# Mutating a minibinder against LolA

A tyrosine on one of the target's helices meets four side chains of the starting binder: a methionine, an arginine, an alanine and a phenylalanine. The target is the cell envelope biogenesis protein LolA from Campylobacterales, and the binder has 64 residues. All structures and binding effects here are computed, and none is measured.

Target sequence: MIKALFLTLFAINIFAQTIHFEESKYIDALDTSTKKTGYINFKEDSIETSYENSDEVLLFQEDTLFIKKKDETVEIDLNRDMPKKIYYTLLEAIYLDDISNLELYFEIEQKNDEVFLKPKSIVANYIKSINYKKNKKLEYLHINMLNNDRISIEQID

Starting binder: MSRRERALALFYFAPDPDDADEDDSDDEDEIFEELFELYRREFGGKVSDEQARRAARAALEAAR

Structure prediction before any mutation:
């Protein structure tokens, strides 16, 4: 009888995962980047981003992005903000190692632990390509915009 | 996807704490001013006002 209970203790929920990252936003027209560092905390039902030297927090939960500041919280309905919904879907897919929801937005090719995303339809109006690599944790995520601007998230530990 | 969303994609796709206010206007002059202020805020001290205006025009043109 005790053996059955022991087996249920190994029903491993996905562990909360934290990534220390550097985010870079590159503007091609200026050949210039800005950089921020922070932490992304992946949990089963939410993804939270915090930044070093800031008390501001971004929390993705369900269909909402909460932007938390010292004295206020702003809520963004992801059903009315497709770019942010796609970004959340991308982070979830990376965390869960489950690309099935990405097929709604991208054609997907996997090669040598790297995932390449070519946008479909409406997404192709602003995204040129996305590629990421995960080895236990996200190593890098590169988002190439149609105008050659780029968002990069890179693990820095 | 509106022209505004395409022009602002760099700032909207990966959310930023400073991007809390959302304006749904497709007026070209209003999009330009928003882009100009975002470039100044994000790159303050690294780029001149003239450079920020140039980047804003480039983003609007690319989103045509």
């Amino acid at each position: 009888m005790i053996k059955a209970l022991f087996l249920t203790l190994f029903a491993i929920n996905i562990f909360a995962q934290t990534i220390h990252f550097e985010e870079s936003k590159y503007i091609d027209a200026l050949d210039t980047s800005t950089k921020k560092t922070g932490y992304i905390n992946f949990k089963e039902d939410s993804i939270e981003t915090s930044y070093e030297n800031s008390d501001e927090v971004l929390l993705f939960q369900e269909d909402t992005l909460f932007i938390k500041k010292k004295d206020e919280t702003v809520e963004i309905d992801l059903n009315r903000d497709m770019p942010k919904k796609i970004y959340y879907t991308l982070l979830e897919a990376i965390y869960l190692d489950d690309i099935s929801n990405l097929e709604l937005y991208f054609e997907i090719e996997q090669k040598n632990d790297e995932v390449f995303l070519k946008p479909k339809s409406i997404v192709a109006n602003y995204i040129k390509s996305i590629n990421y690599k995960k080895n236990k944790k996200l190593e890098y995520l590169h988002i190439n915009m149609l105008n050659n601007d780029r968002i990069s998230i890179e693990q820095i530990d | 996807m509106s022209r505004r969303e395409r022009a602002l994609a760099l700032f909207y796709f990966a959310p930023d704490p400073d991007d809390a206010d959302e304006d749904d206007s497709d007026d070209e002059d209003e999009i330009f001013e928003e882009l100009f202020e975002l470039y100044r805020r994000e790159f303050g001290g690294k780029v001149s006002d003239e450079q920020a205006r140039r980047a804003a025009r480039a983003a609007l043109e690319a989103a045509r």

That tyrosine is target Y126. Each step mutates the reference, meaning the best design so far, and is compared with it.

## Step 1: F to M at position 13, F to H at position 43

Binder F13 fills a hydrophobic pocket that includes target I86, Y87, I127 and M145, while binder F43 rests on target I27 and T32 to T34.

The pair is predicted to impair binding, and no reliable pose emerges. Flexible methionine and more polar histidine may replace these rings poorly, but either could be responsible.

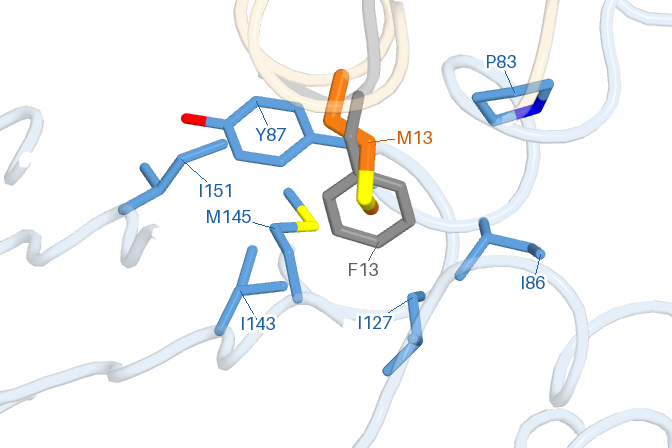
F to M at position 13 (old side chain gray, new orange), with target residues including I86, Y87 and M145 in blue. Only one of the repeated predictions is pictured each time, with dashes for its possible hydrogen bonds; some don't hold up in repeat predictions, and the text doesn't count them.

## Step 2: D to N at position 18, Q to I at position 51

Binder D18 sits near the like charge of target E56, and binder Q51 lies against target L30.

Predicted affinity is essentially unchanged, so the reference stays. N18 removes the repulsion and I51 keeps the L30 contact, without evident benefit.

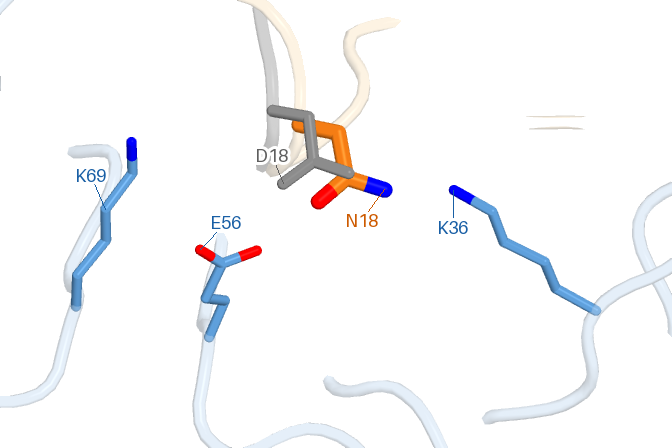
D to N at position 18, with target K36, E56 and K69.

## Step 3: E to L at position 42, A to D at position 58

Binder E42 forms a salt bridge with target K36 and a backbone hydrogen bond with T34. Binder A58 grazes target A29.

Predicted affinity is higher, and this becomes the reference. L42 trades its polar bonds for packing on target T34, D58 still grazes A29, and binder Y39 gains target L30. Extra nonpolar contact may outweigh the lost bonds.

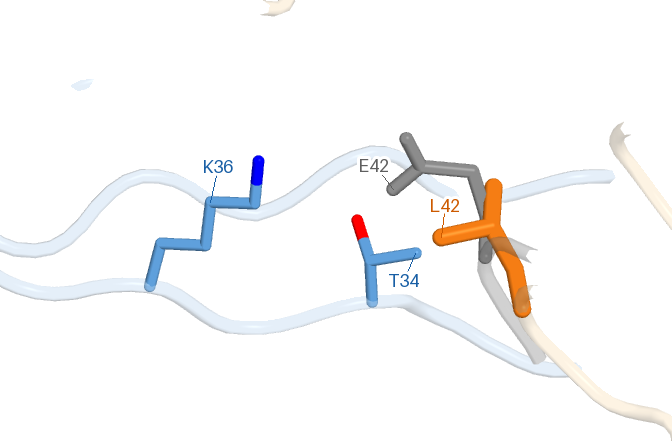
E to L at position 42, with target T34 and K36.

## Step 4: F to E at position 11, P to D at position 17

Binder F11 only brushes target K25, whereas binder P17 contacts target Y51, E56 and L58.

Predicted affinity is lower, with no dependable placement. Aspartate may repel target E56, or the two acids may unsettle an already acidic loop.

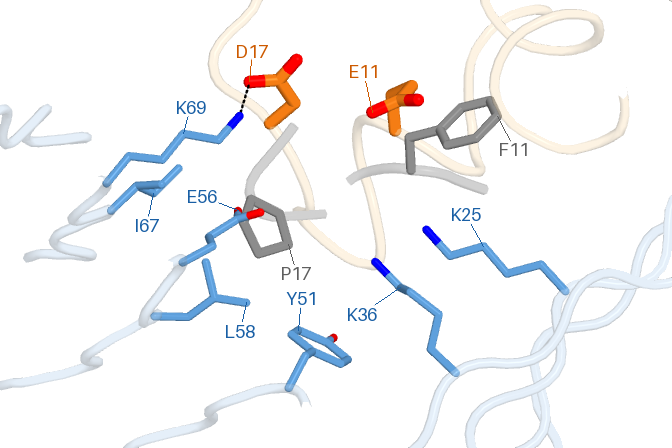
P to D at position 17 and F to E at position 11, with target residues including K25, E56 and L58.

## Step 5: L to Y at position 10, Y to L at position 12, F to V at position 32, L to R at position 42

Binder L10 lies among target K25, I27, D149 and I151. Binder Y12 touches target P83 and K84, binder L42 touches target T34, and binder F32 has no steady partner.

The set is predicted to impair binding and leaves the pose uncertain. A hydroxyl beside target I27 and I151 could be costly, though the mutations cannot be separated.

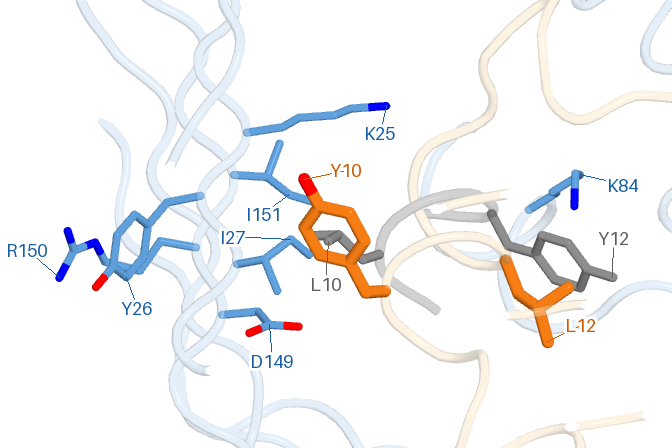
L to Y at position 10 and Y to L at position 12, with target residues including I27, K84 and I151.

## Step 6: E to R at position 5, D to E at position 24, Y to H at position 39, F to P at position 43

Binder E5 touches target P83 near acidic D81, and binder D24 makes no lasting contact. Binder Y39 and F43 share target I27 and L30.

Predicted affinity is far lower, and no convincing complex forms. Both rings over I27 are replaced, and proline may also distort the binder's third helix.

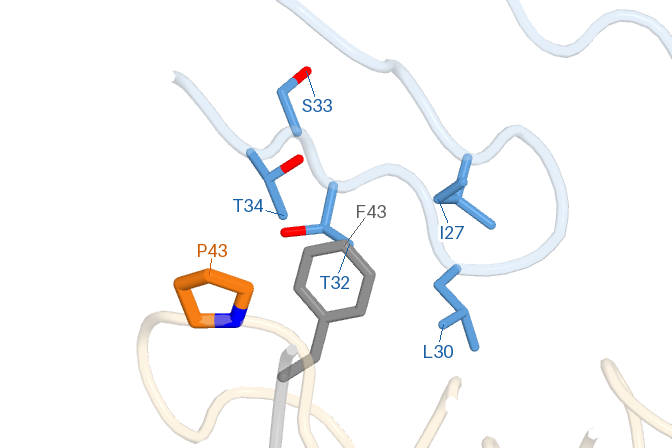
F to P at position 43, with target I27, L30, T32, S33 and T34.

## Step 7: Y to L at position 12, F to L at position 13, D to T at position 16

Binder Y12 leans on target P83 and K84, binder F13 occupies the pocket, and binder D16 pairs with target K36.

Together these are predicted to improve binding, and all carry forward. L12 keeps target P83 and gains a backbone hydrogen bond with K84. L13 stays in the pocket, now reaching target M145 and I151, while T16 gives up the salt bridge. Compact leucines may seat the loop better.

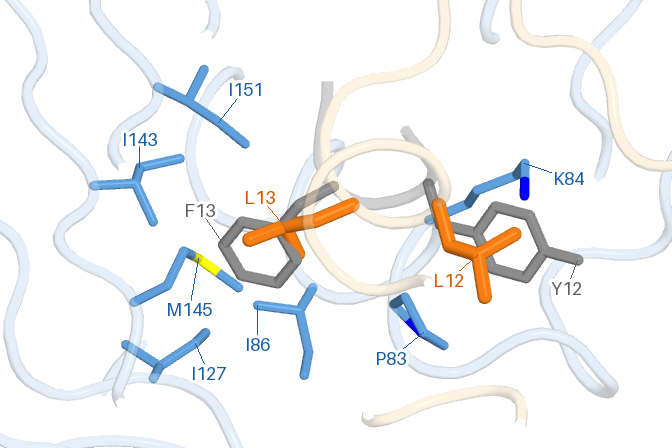
F to L at position 13 and Y to L at position 12, with target residues including P83, K84 and M145.

## Step 8: L to Q at position 10, Y to M at position 39

Binder L10 and Y39 both contact target I27, with L10 also reaching I151 and Y39 reaching L30.

Predicted affinity falls sharply, and the model cannot place the binder reliably. A polar amide and a lost ring plausibly cover this nonpolar patch less well.

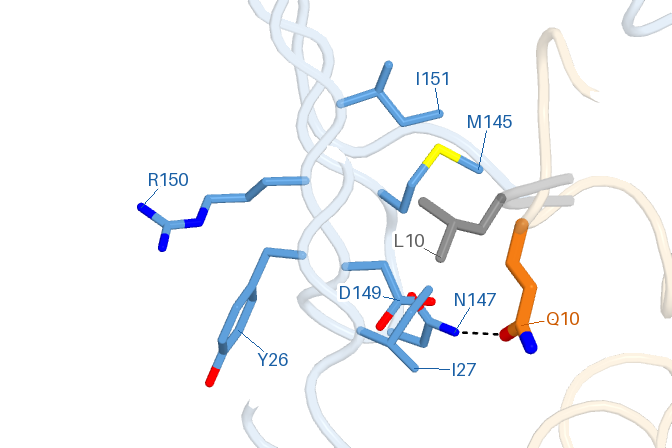
L to Q at position 10, with target residues including I27, D149 and I151.

## Step 9: L to F at position 10, R to I at position 54

Binder L10 contacts target K25, I27, D149 and I151, with a backbone hydrogen bond to K25. Binder R54 has no steady partner.

The pair is predicted to improve binding and becomes the reference. F10 keeps the packing without the hydrogen bond, and I54 reaches target L30. The pose shifts, drawing binder L13 off target P83, I86 and I127. Added hydrophobic cover at either mutated position may explain the gain.

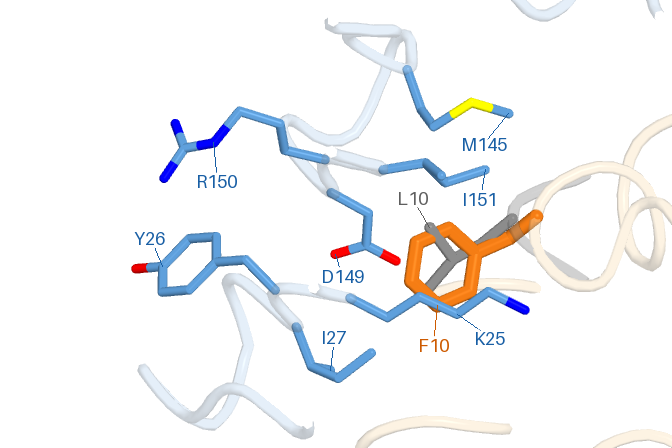
L to F at position 10, with target residues including K25, I27 and I151.

## Step 10: A to V at position 14, P to G at position 17

Binder A14 skims target I67, I76 and K84, and binder P17 now rests on target I76.

Predicted binding holds level, and the reference stays. In a shifted pose, V14 meets target Y87 and I151, and G17 makes a backbone hydrogen bond with target E56. Binder A9 loses target P83, so gains and losses may cancel.

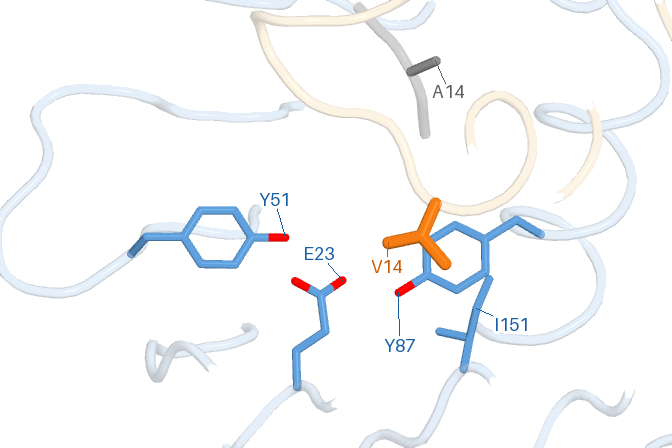
A to V at position 14, with target E23, Y51, Y87 and I151 and the old binder laid onto the new pose.

## Step 11: Y to F at position 39, A to Y at position 62

Binder Y39 touches target I27, and binder A62 sits against target N147.

These mutations are predicted to impair binding severely, leaving no credible pose. Tyrosine may be too bulky beside N147, although the hydroxyl lost at position 39 could also matter.

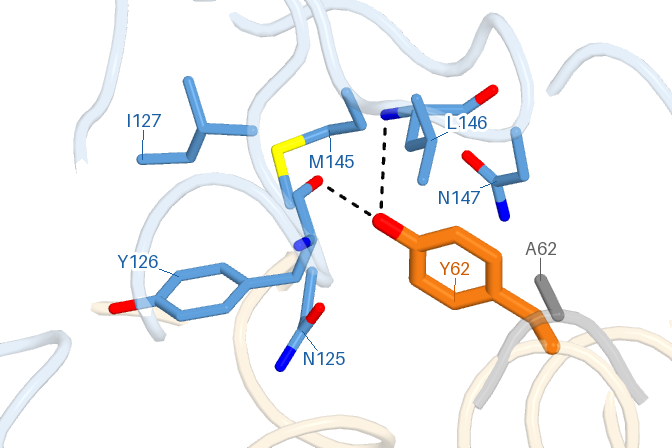
A to Y at position 62, with target residues including Y126, M145 and N147.

## Step 12: A to V at position 14, D to E at position 19, D to E at position 26, L to E at position 42

Binder A14 lightly touches target I67, I76 and K84, and binder L42 contacts target T34. Neither aspartate has a steady partner.

Predicted affinity is higher, making this the reference. V14 takes over binder L12's backbone hydrogen bond with target K84. E42 only grazes the target, and E19 and E26 stay unengaged. Binder F43 gains target K25 and binder V47 gains target L30, so the benefit may be indirect.

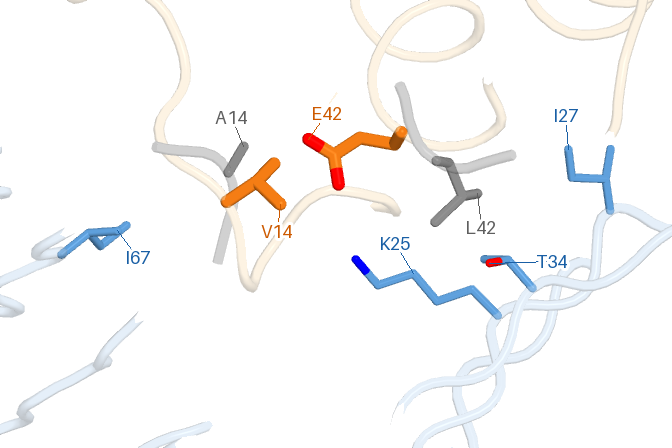
L to E at position 42 and A to V at position 14, with target K25, I27, T34 and I67.

## Step 13: P to G at position 17, E to L at position 42

Binder P17 now has no stable contact, and binder E42 brushes target K25 and T34.

Predicted affinity is lower. G17 bonds to target E56 through the backbone, and L42 meets target I27 and T34. However, the pose shifts and binder L12 loses target Y87 and I151, which may cost more.

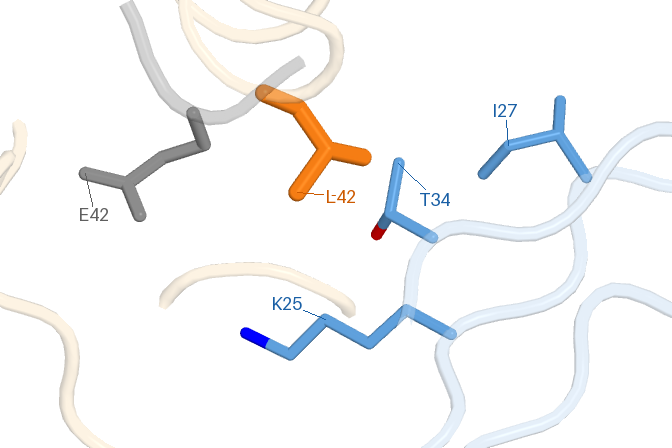
E to L at position 42, with target K25, I27 and T34.

## Step 14: P to G at position 17, S to T at position 25

Neither binder P17 nor binder S25 holds the target steadily.

No real change in binding is predicted, and the reference stays. The new residues are equally unengaged, so glycine appears tolerable here when the pose holds.

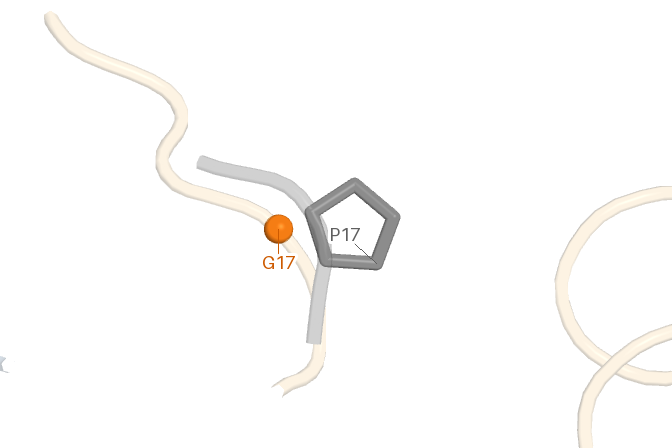
P to G at position 17, with no target residue close enough to draw.

## Step 15: V to Y at position 14, E to L at position 42

Binder V14 makes the backbone hydrogen bond with target K84, while binder E42 skims target K25 and T34.

The combination is predicted to impair binding. L42 reaches target I27 and T34, but Y14 loses the hydrogen bond, and the contacts gained by binder F43 and V47 in step 12 disappear. Tyrosine may be too large for this loop position.

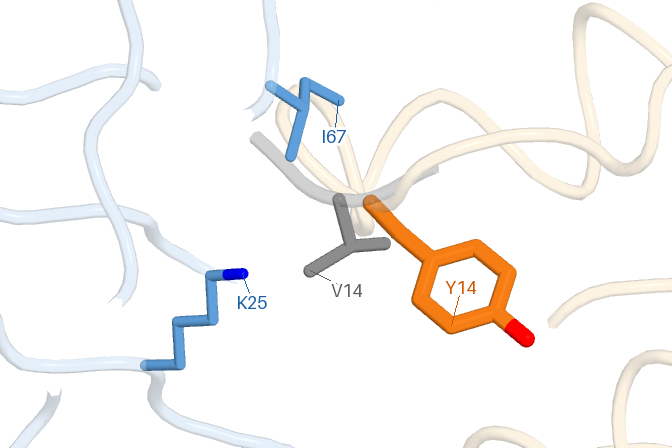
V to Y at position 14, with target K25 and I67.

## Step 16: L to E at position 13, E to W at position 42, A to V at position 59

Binder L13 now lies against target L58 and Y87. Binder E42 grazes target K25 and T34, and binder A59 grazes target N147.

Predicted affinity is much lower, with no trustworthy pose. Placing a charge against L58 and Y87 is a likely cause, though added bulk elsewhere may contribute.

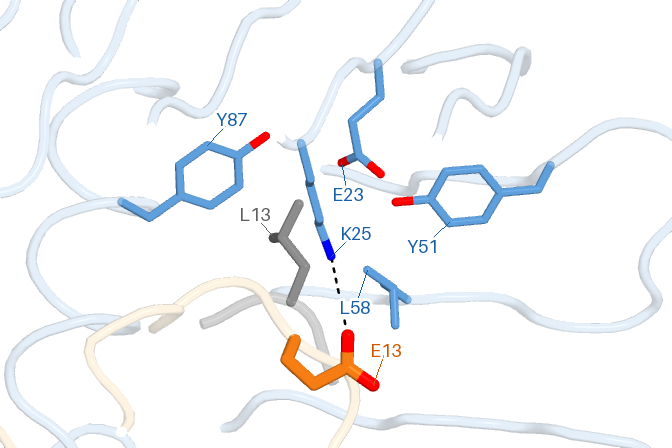
L to E at position 13, with target residues including E23, L58 and Y87.

## Step 17: P to G at position 17, D to S at position 23

Binder P17 and D23 both lack steady target contacts.

This pair is predicted to impair binding. S23 stays unengaged, while G17 makes the backbone bond with target E56. As in step 13, the pose shifts and binder L12 leaves target Y87 and I151. Glycine may permit this rearrangement, but step 14 suggests it does not force it.

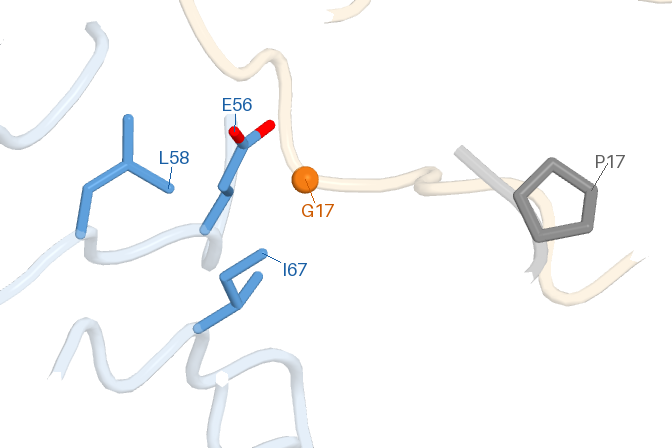
P to G at position 17, with target E56, L58 and I67 and the old binder laid onto the new pose.

## Step 18: F to V at position 11, E to L at position 42

Binder F11 just reaches target K84, and binder E42 just reaches target K25 and T34.

A large loss of affinity is predicted. V11 grazes target K25 and L42 rests on target T34, in a shifted pose where binder M1, A9 and F10 lose target I122, P83 and D149, respectively. The mutated residues' own contacts explain little, so F11 may help shape the loop.

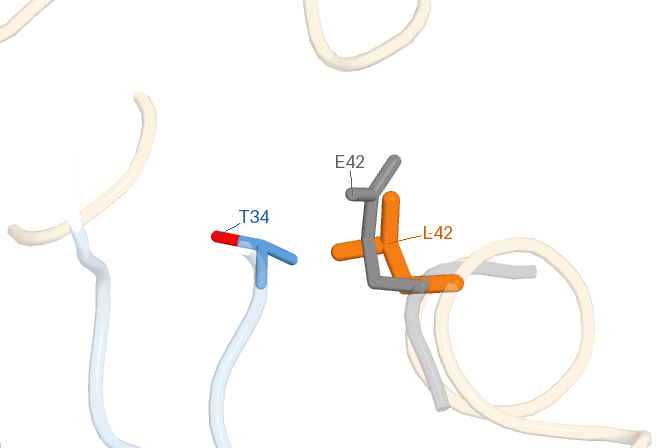
E to L at position 42, with target T34 and the old binder laid onto the new pose.

## Step 19: R to A at position 6, F to K at position 10, A to S at position 59

Binder R6 contacts target N125, binder F10 covers target K25, D149 and I151, and binder A59 brushes target N147.

Predicted affinity is lower. K10 forms a salt bridge with target D149 but abandons K25 and I151, while A6 and S59 make only glancing contacts. The ion pair apparently cannot repay the lost packing.

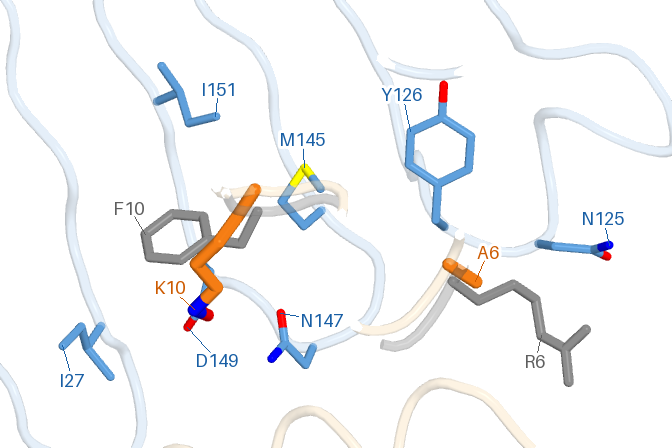
F to K at position 10 and R to A at position 6, with target residues including N125, D149 and I151.

## What this target asks of a binder

The step 12 design is best overall, with a confidently modelled interface and far higher predicted affinity than the start. It carries F10, L12, L13, V14, T16, E19, E26, I54 and D58, with position 42 back to glutamate.

Final binder: MSRRERALAFFLLVPTPDEADEDDSEDEDEIFEELFELYRREFGGKVSDEQARIAARDALEAAR

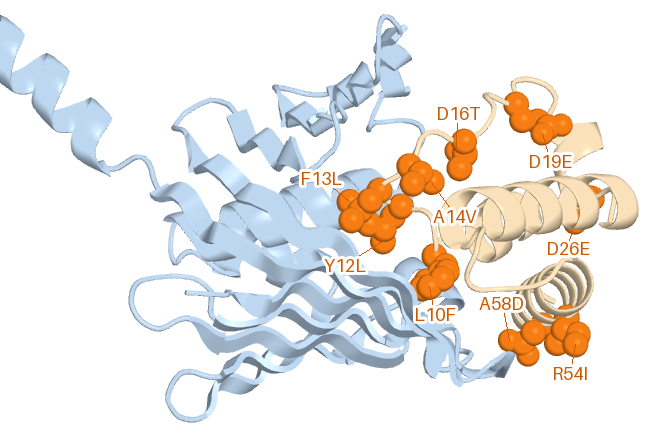
The final complex, with the target pale blue, the binder pale orange and side chains that differ from the start as orange spheres.

Mutations always came in groups, so individual preferences are inferences. The predictions favor a hydrophobic binder loop: phenylalanine at 10 against target K25, D149 and I151, leucines at 12 and 13 around target Y87, and a small residue such as valine at 14, bonding to target K84 through the backbone. Binder F11 seems worth keeping despite its slight contact.

They also favor keeping binder Y39 and F43 over target I27, with binder V47, I54 and A55 around target L30. Binder M1 and A9 cover target P83 and Y126, while binder D58 hydrogen-bonds to target N147 beside the small A62.

The predictions argue against polar or charged side chains at binder positions 10 and 13, bulky rings at 14 and 62, proline at 43 and, in the final pose, leucine at 42. Overall, nonpolar packing appears more valuable here than salt bridges.